# A minibinder for a GntR family transcriptional regulator from Fusobacteriaceae

Target: MKRERTSDKVFNHIKERIIDKTWQPGDKITPELHLVEELGVSRMSVREAIEKLVALNVLVKKRGGGTFVNEMSPTDYMDELIPMLMLGGVDYKQVLEFRSAIDVLAVKLFIERAEAELFKDLRECYEEMVASRDEEEKFFELDMSFHKIICKGAENPLLHKVIGMIFSIMKGQSRDEYHKLTPDERIEEHGKILSAVEDRDIELAQLYMKRHLERSIKDLEKLK

Starting binder: EDDDEDDEIFAVFELHLVNFFSELVEEIRDDDDSDDDDDIKTLIIALFSFVVSPAKKQSRKLSENTKDKLEIYFSNFGDEDVFEKVFR

Folding the sequences together gives this model.
């Protein structure tokens, strides 16, 4: 059994105070000397734990003294979670299954909420896909952009944050899977989605989006 | 020694997980006047299951404080079944 070091005791104490919201983002934490008294540990142990948490971007030291809980945007939290997801072996099928839930909801909200300019942007993105069918890299980026425009027009803060995480994961993975479906099939699928969106037919747009992503999952399974 | 670094990285993962979902729950409360509540709850369940899947594969367990905090956030959806589905 591994013996717990006193700096680990301080590290875990600080972690727990942040988790239980005793200290919130931006808050100044208990001064080092008070932590020494509170935890019954040496000042060296407290400094070691604080320096580790600063190195991990959990805490920040500011000019004028004091140690504070780092203040992070929702996007910053997602950026910190992405490496852990990649190291844990995120299955690309799981990414597409999760994306299916997102994109089907997003297309409904797009039809309900999007400004007229985003409908034009979606049409233009589709037309660029058609024009770029022989440019594999550009076609892939436009395929992703089509779905990003839909998520933007959904005007849902949750969807916006989540889609950024998803596409960061997808950009970090091999693109070998992408070229298994011909551009003509993807153009046809996106064209059906676009037509249903322009007709404001929520049920049909969601059906076509669902079928599009189910085909992508099925094609991925054949590569195994 | 490599185990010590992995434990510290996982501890930071727990911190980011709690803070991420805390903010998601707050944003959902601000938008809760629509028929989309069931769709959003479904999305949150799928998102949480997706984000915690690497920890389950590594047989890592969230601390009790982390579980308690997340349970509070999900119970605030007014649907206690969401928490059980996530921590199944």
């Amino acid at each position: 059994m591994k013996r717990e070091r006193t700096s680990d005791k301080v590290f875990n104490h600080i972690k727990e105070r942040i988790i239980d919201k005793t200290w919130q983002p931006g808050d100044k934490i208990t001064p080092e000397l008070h932590l020494v008294e509170e935890l019954g540990v040496s000042r060296m142990s407290v400094r070691e734990a604080i320096e580790k948490l600063v190195a991990l971007n959990v805490l920040v030291k500011k000019r004028g003294g004091g140690t504070f809980v780092n203040e992070m945007s929702p996007t910053d939290y997602m950026d910190e979670l992405i490496p852990m997801l990649m190291l844990g072996g995120v299955d690309y099928k799981q990414v597409l299954e999760f994306r299916s839930a997102i994109d089907v909801l997003a297309v409904k909200l797009f039809i309900e909420r999007a400004e007229a300019e985003l409908f034009k942007d979606l049409r233009e993105c589709y037309e660029e896909m058609v024009a770029s069918r022989d440019e594999e890299e550009k076609f892939f980026e436009l395929d992703m952009s089509f779905h990003k425009i839909i998520c933007k027009g959904a005007e849902n803060p949750l969807l916006h944050k989540v889609i950024g995480m998803i596409f960061s994961i997808m950009k970090g993975q091999s693109r070998d899977e992408y070229h298994k479906l011909t551009p003509d099939e993807r153009i046809e699928e996106h064209g059906k989605i676009l037509s249903a969106v322009e007709d404001r037919d929520i049920e049909l747009a969601q059906l076509y989006m669902k079928r599009h992503l189910e085909r992508s999952i099925k094609d991925l399974e054949k590569l195994k | 020694e490599d185990d010590d670094e992995d434990d510290e990285i996982f501890a930071v993962f727990e911190l980011h997980l709690v803070n991420f979902f805390s903010e998601l729950v707050e944003e959902i409360r601000d938008d809760d006047d629509s028929d989309d509540d069931d769709d959003i709850k479904t999305l949150i369940i799928a998102l949480f299951s997706f984000v915690v899947s690497p920890a389950k594969k590594q047989s890592r367990k969230l601390s009790e404080n982390t579980k308690d905090k997340l349970e509070i956030y999900f119970s605030n959806f007014g649907d206690e079944d969401v928490f059980e589905k996530v921590f199944r």

Nothing here has been measured: every structure and every effect on binding comes from a structure prediction model.

## The first helix and the target's hydrophobic surface

We begin with Phe13 to Leu and Ala46 to Val. The binder's Phe13 rests against target Leu81 and Met84, and its Ala46 against target Phe98. Introduced together, the mutations are a predicted setback for binding. The model cannot place the variant with confidence; the lost ring, the added bulk or both could be responsible.

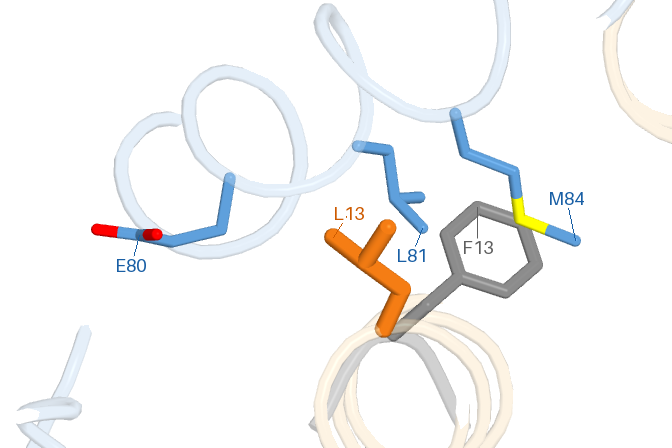
Phe13 to Leu near target Glu80, Leu81 and Met84, with the old side chain gray, the new one orange and target residues blue. The close-ups each come from a single predicted structure, whose polar contacts are dashed; the discussion ignores those that don't recur across predictions.

The next step makes Glu8 to Trp and Ile44 to Met. Binder Glu8 touches target Phe11 and forms a salt bridge with Lys52, but lies near the like-charged Asp8; binder Ile44 grazes target Leu158. Predicted affinity stays about as it is, and we keep the starting design as the template for further mutations. The tryptophan meets target Ser7, Phe11, Ala49 and Lys52 and hydrogen-bonds to Asp8, perhaps offsetting the lost salt bridge. The methionine makes no lasting contact.

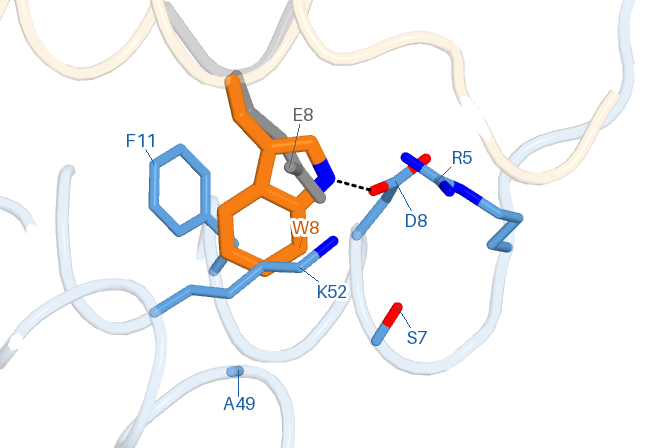
Glu8 to Trp among target Ser7, Asp8, Phe11, Ala49 and Lys52.

Phe13 to Glu, on its own, replaces the ring lying against target Leu81 and Met84. The model suggests that this leaves affinity lower than before. No reliable pose emerges, probably because a carboxylate is costly to bury against hydrophobic side chains.

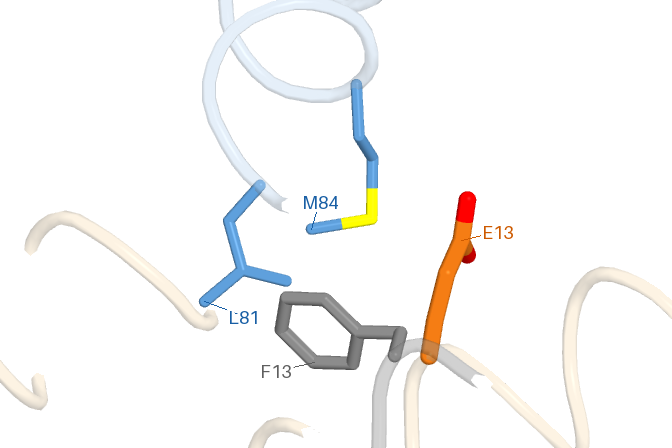
Phe13 to Glu beside target Leu81 and Met84.

Now take Ala11 to Trp with Asn19 to Glu. Binder Ala11 just reaches target Phe11 and Lys15, while binder Asn19 hydrogen-bonds to target Lys21 and touches Tyr77. In this binder, the pair is a computed setback. The pose becomes uncertain. Tryptophan may not fit, or glutamate may disturb the hydrogen bond, but we cannot separate the two.

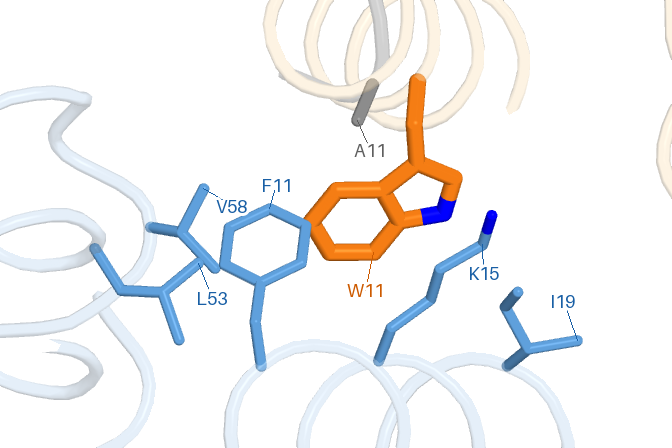
Ala11 to Trp near target Phe11, Lys15, Ile19 and Val58.

## The second and third helices

Asp36 to Tyr comes with Tyr73 to Asp. On the binder's second helix, Asp36 forms a salt bridge with target Arg113; on its third, Tyr73 brushes target Lys21. These mutations weaken predicted affinity, and no dependable pose remains. Tyrosine cannot supply the charge pairing, which may contribute.

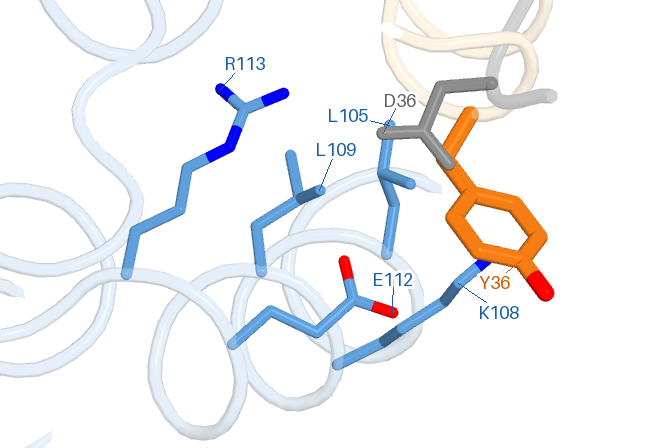
Asp36 to Tyr, with the variant laid onto the earlier design's pose, near target Lys108, Glu112 and Arg113.

Leu17 to Met and Lys69 to Gln alter two marginal contacts: binder Leu17 skims target Leu81, and binder Lys69 skims target Ile19, Asp20 and Lys21. The model puts affinity higher than before, and this variant becomes the template. The methionine stays marginal, but the glutamine settles against target Ile19. Elsewhere, binder Phe50 gains target Ile166 and binder Ser63 hydrogen-bonds to target Glu16, while binder His16 and Phe20 lose target Leu81. Removing a positive charge near target Lys21 might help, though neither mutation is tested alone.

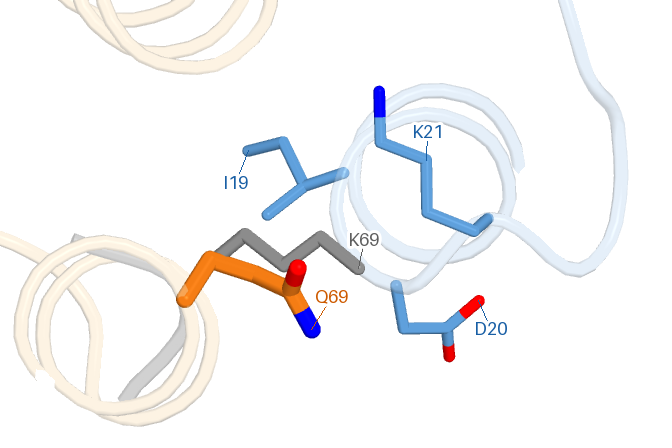
Lys69 to Gln beside target Ile19, Asp20 and Lys21.

The following step combines Leu43 to Ile and Asn65 to Val. Binder Leu43 leans on target Ile102, and binder Asn65 hydrogen-bonds to target Glu16 and touches Asp20. Together they are a large predicted setback for binding. The model finds no convincing pose. Valine cannot make that side-chain hydrogen bond, and isoleucine's branching may spoil the fit; either could matter.

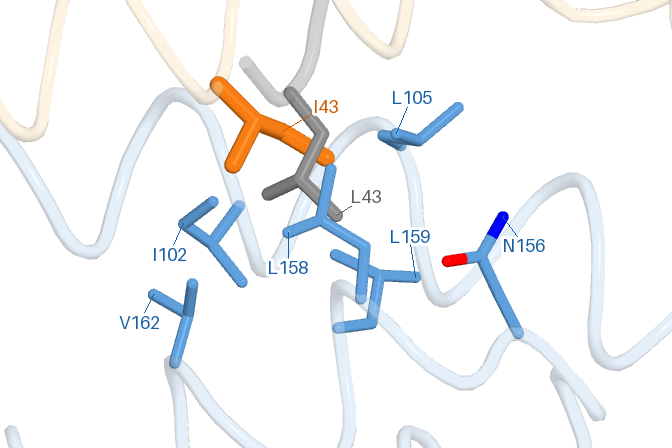
Leu43 to Ile near target Ile102, Leu105, Leu158 and Leu159.

Next come Asp39 to Tyr and Phe50 to Asn. Binder Asp39 touches target Leu105 and pairs with Lys108. Binder Phe50 nestles among target Leu85, Val95, Phe98, Met165, Ile166 and Ile169. Computed affinity weakens. The tyrosine contacts target Ala101 instead, and the asparagine only grazes target Gln94 and Phe98. Vacating that hydrophobic pocket seems the likelier cause, although the tyrosine may share the blame.

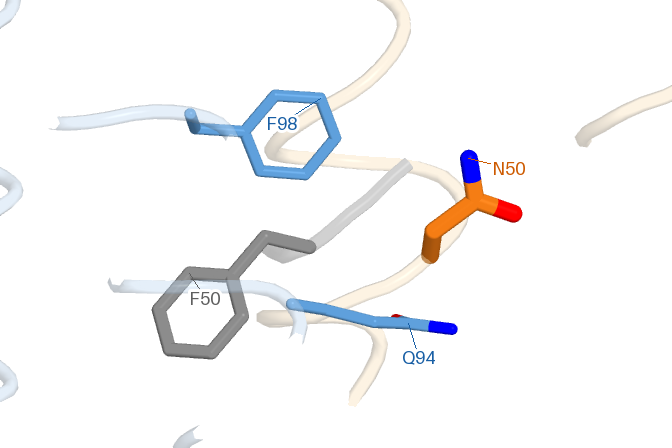
Phe50 to Asn near target Gln94 and Phe98, with the old binder laid onto the new pose.

## Around the target's Phe11, Ile19 and Phe98

Glu8 to Asp and Phe13 to Val shrink the binder side chains that meet target Phe11 and Lys52, and target Leu81 and Met84, respectively. The model suggests lower affinity than the template's. Yet the aspartate keeps both Phe11 and the Lys52 salt bridge, and the valine still reaches Leu81 and Met84. Binder Glu23 loses target Tyr77, but the contacts explain little; the smaller side chains may simply fill the space less well.

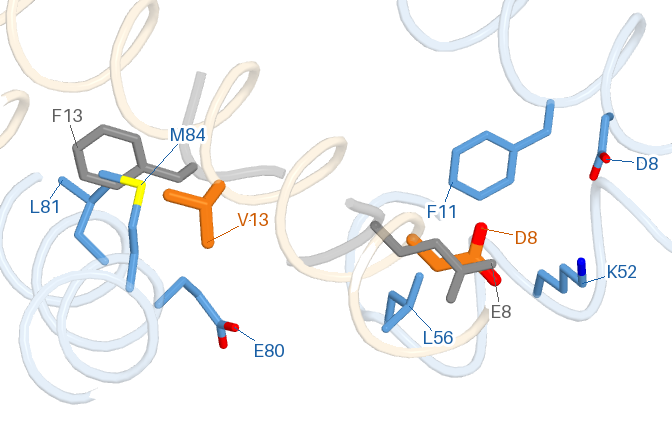
Glu8 to Asp and Phe13 to Val, with target Asp8, Phe11, Lys52, Leu81 and Met84.

Leu15 to Ile changes a binder residue set among target Lys15, Ile18, Ile19 and Val58. Introduced alone, it is a predicted improvement for binding and joins the template. The isoleucine gives up Ile18 but holds the others. Binder Glu14 now lies against target Lys15 and binder Phe20 regains target Leu81, though the hydrogen bond from binder Ser63 disappears. The different branching presumably seats the first helix better.

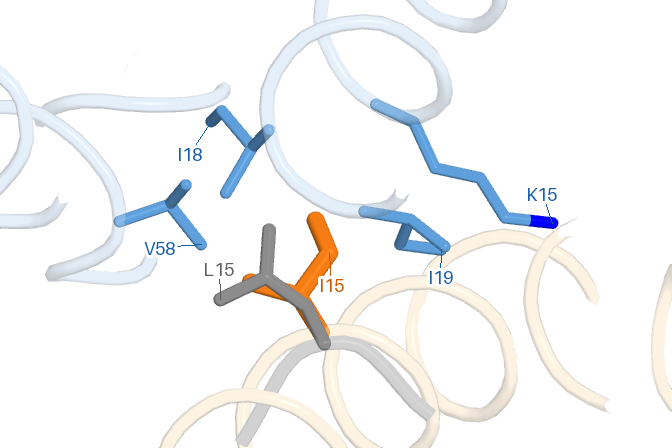
Leu15 to Ile among target Lys15, Ile18, Ile19 and Val58.

Glu8 to Ala is paired with Ile72 to Leu. Binder Glu8 still meets target Phe11 and Lys52, whereas binder Ile72 has no persistent partner. This step weakens modelled affinity. The alanine retains only target Phe11, and the leucine also makes no stable contact. Losing Lys52 without the compensation tryptophan offered is a plausible reason.

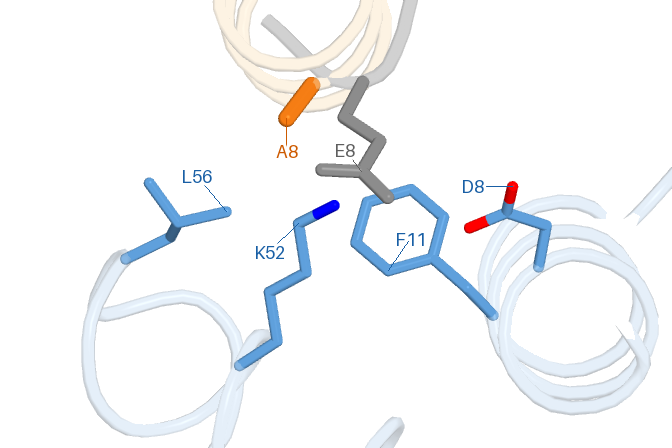
Glu8 to Ala near target Asp8, Phe11, Lys52 and Leu56.

Ala46 to Ile, alone, enlarges the binder's small side chain facing target Phe98. The model leaves affinity lower than before. The isoleucine keeps Phe98 and adds target Ala101, but binder Val18 loses target Ile19 and binder Pro54 loses target Met84. Extra bulk here probably shifts the binder, which would also fit the earlier valine variant.

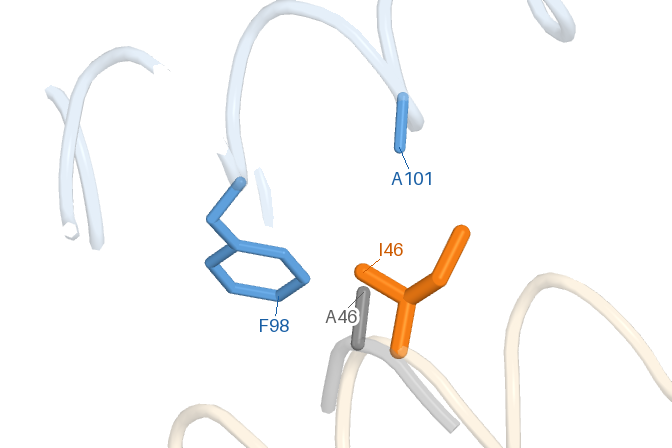
Ala46 to Ile beside target Phe98 and Ala101.

Asp3 to Val and Val18 to Ala come next. Binder Asp3, in a loop, has no regular contact, while binder Val18 rests on target Ile19. The pair is a large computed setback. The new valine only brushes target Lys2, and the alanine no longer holds Ile19. Binder Glu23 and Pro54 also lose target Pro74 and Met84, respectively. Uncovering Ile19 may matter, but these modest changes hardly explain so large a drop.

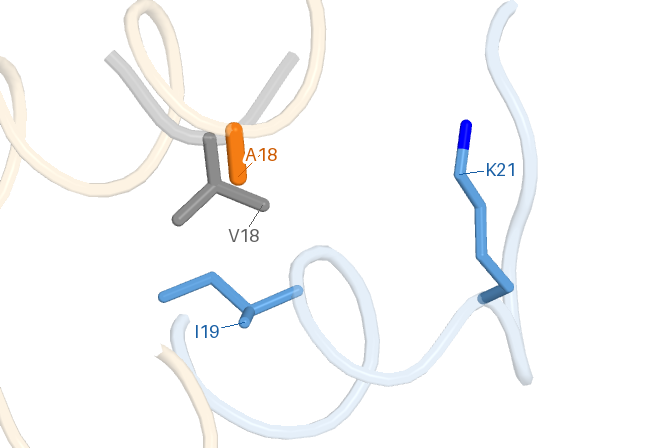
Val18 to Ala near target Ile19 and Lys21.

Ile15 to Leu restores the original residue against target Lys15, Ile19 and Val58, while Gln58 to Trp changes a binder loop residue skimming target Met84, Leu87 and Gly88. Predicted affinity weakens. The tryptophan lies against target Leu87 and Gly88, and the leucine recovers target Ile18, but binder Glu14 and Val18 lose their packing against target Lys15 and Ile19, respectively. This agrees with a preference for isoleucine, leaving the tryptophan's own effect unknown.

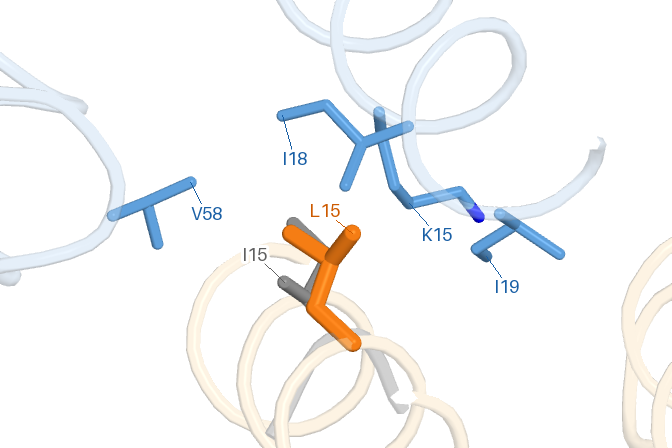
Ile15 to Leu among target Lys15, Ile18, Ile19 and Val58.

## The target's Pro74 to Leu85 stretch and flanking contacts

Glu14 to Ala and Glu23 to Asp alter two binder glutamates, the first forming a salt bridge with target Lys15 and the second touching target Pro74 and Tyr77. The model suggests far lower affinity than before. It offers no trustworthy pose, so the lost charge pair and the shortened reach are both candidate causes.

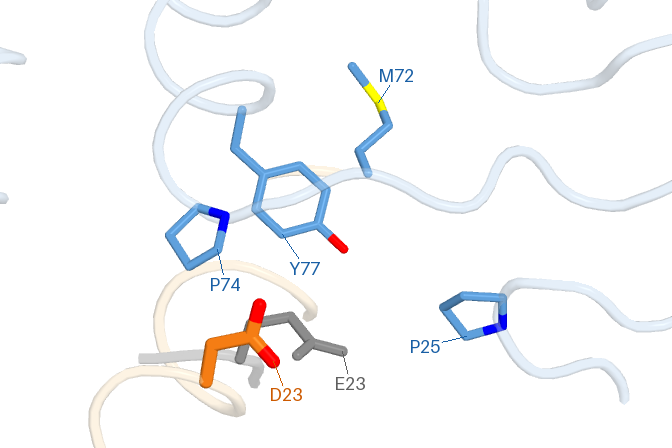
Glu23 to Asp near target Pro25, Met72, Pro74 and Tyr77.

Asp39 to Asn comes with Pro54 to Thr. Binder Asp39 touches target Leu105 and pairs with Lys108, and binder Pro54 contacts target Met84 and Leu85. Introduced together, they are a predicted improvement, and both are kept. The asparagine retains Leu105 without the salt bridge, and the threonine retains Leu85. Binder His16, Phe20 and Phe50 gain target Met72, Leu158 and Val90, respectively, while some other packing is lost. Removing a proline may let the second helix settle, but the credit cannot be divided.

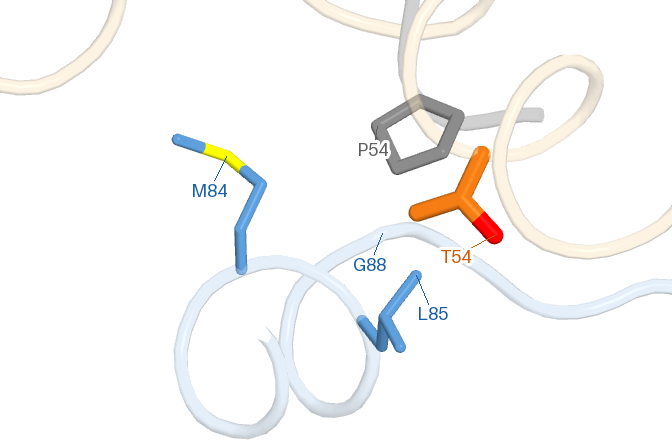
Pro54 to Thr near target Met84, Leu85 and Gly88.

## What the target wants

The best design carries Leu15 to Ile, Leu17 to Met, Asp39 to Asn, Pro54 to Thr and Lys69 to Gln. It is predicted to bind far better than the start, with a confidently modelled interface.

Final binder: EDDDEDDEIFAVFEIHMVNFFSELVEEIRDDDDSDDDDNIKTLIIALFSFVVSTAKKQSRKLSENTKDQLEIYFSNFGDEDVFEKVFR

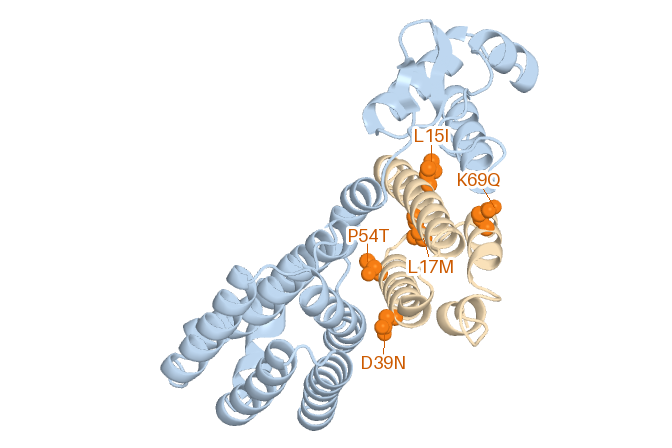
The final complex, with the target pale blue, the binder pale orange and side chains that differ from the start as orange spheres.

The predictions favor a hydrophobic face with closely fitted side chains. On the binder's first helix, that means Phe13 against target Leu81 and Met84, Ile15 against target Ile19 and Val58, and probably Val18 against target Ile19. Binder Phe20, never mutated, spans target Tyr77, Leu81 and Leu158. On the second helix, they favor a small Ala46 facing target Phe98 and, from paired mutations only, Leu43 against target Ile102 and an aromatic Phe50 near target Phe98, Met165 and Ile166.

At the edges, the favored design keeps binder Glu14 paired with target Lys15, binder Glu23 against target Pro74, and hydrogen bonds from binder Asn19 and Asn65 to target Lys21 and Glu16, respectively. Binder position 8 seems to suit a long side chain reaching target Lys52, while position 39 can do without its charge.

The clearest things to avoid are a negative charge at binder position 13 and bulk at 46. Shortening side chains that already reach the target also tends to accompany weaker predicted binding, and an extra local contact is no guarantee of a better fit overall.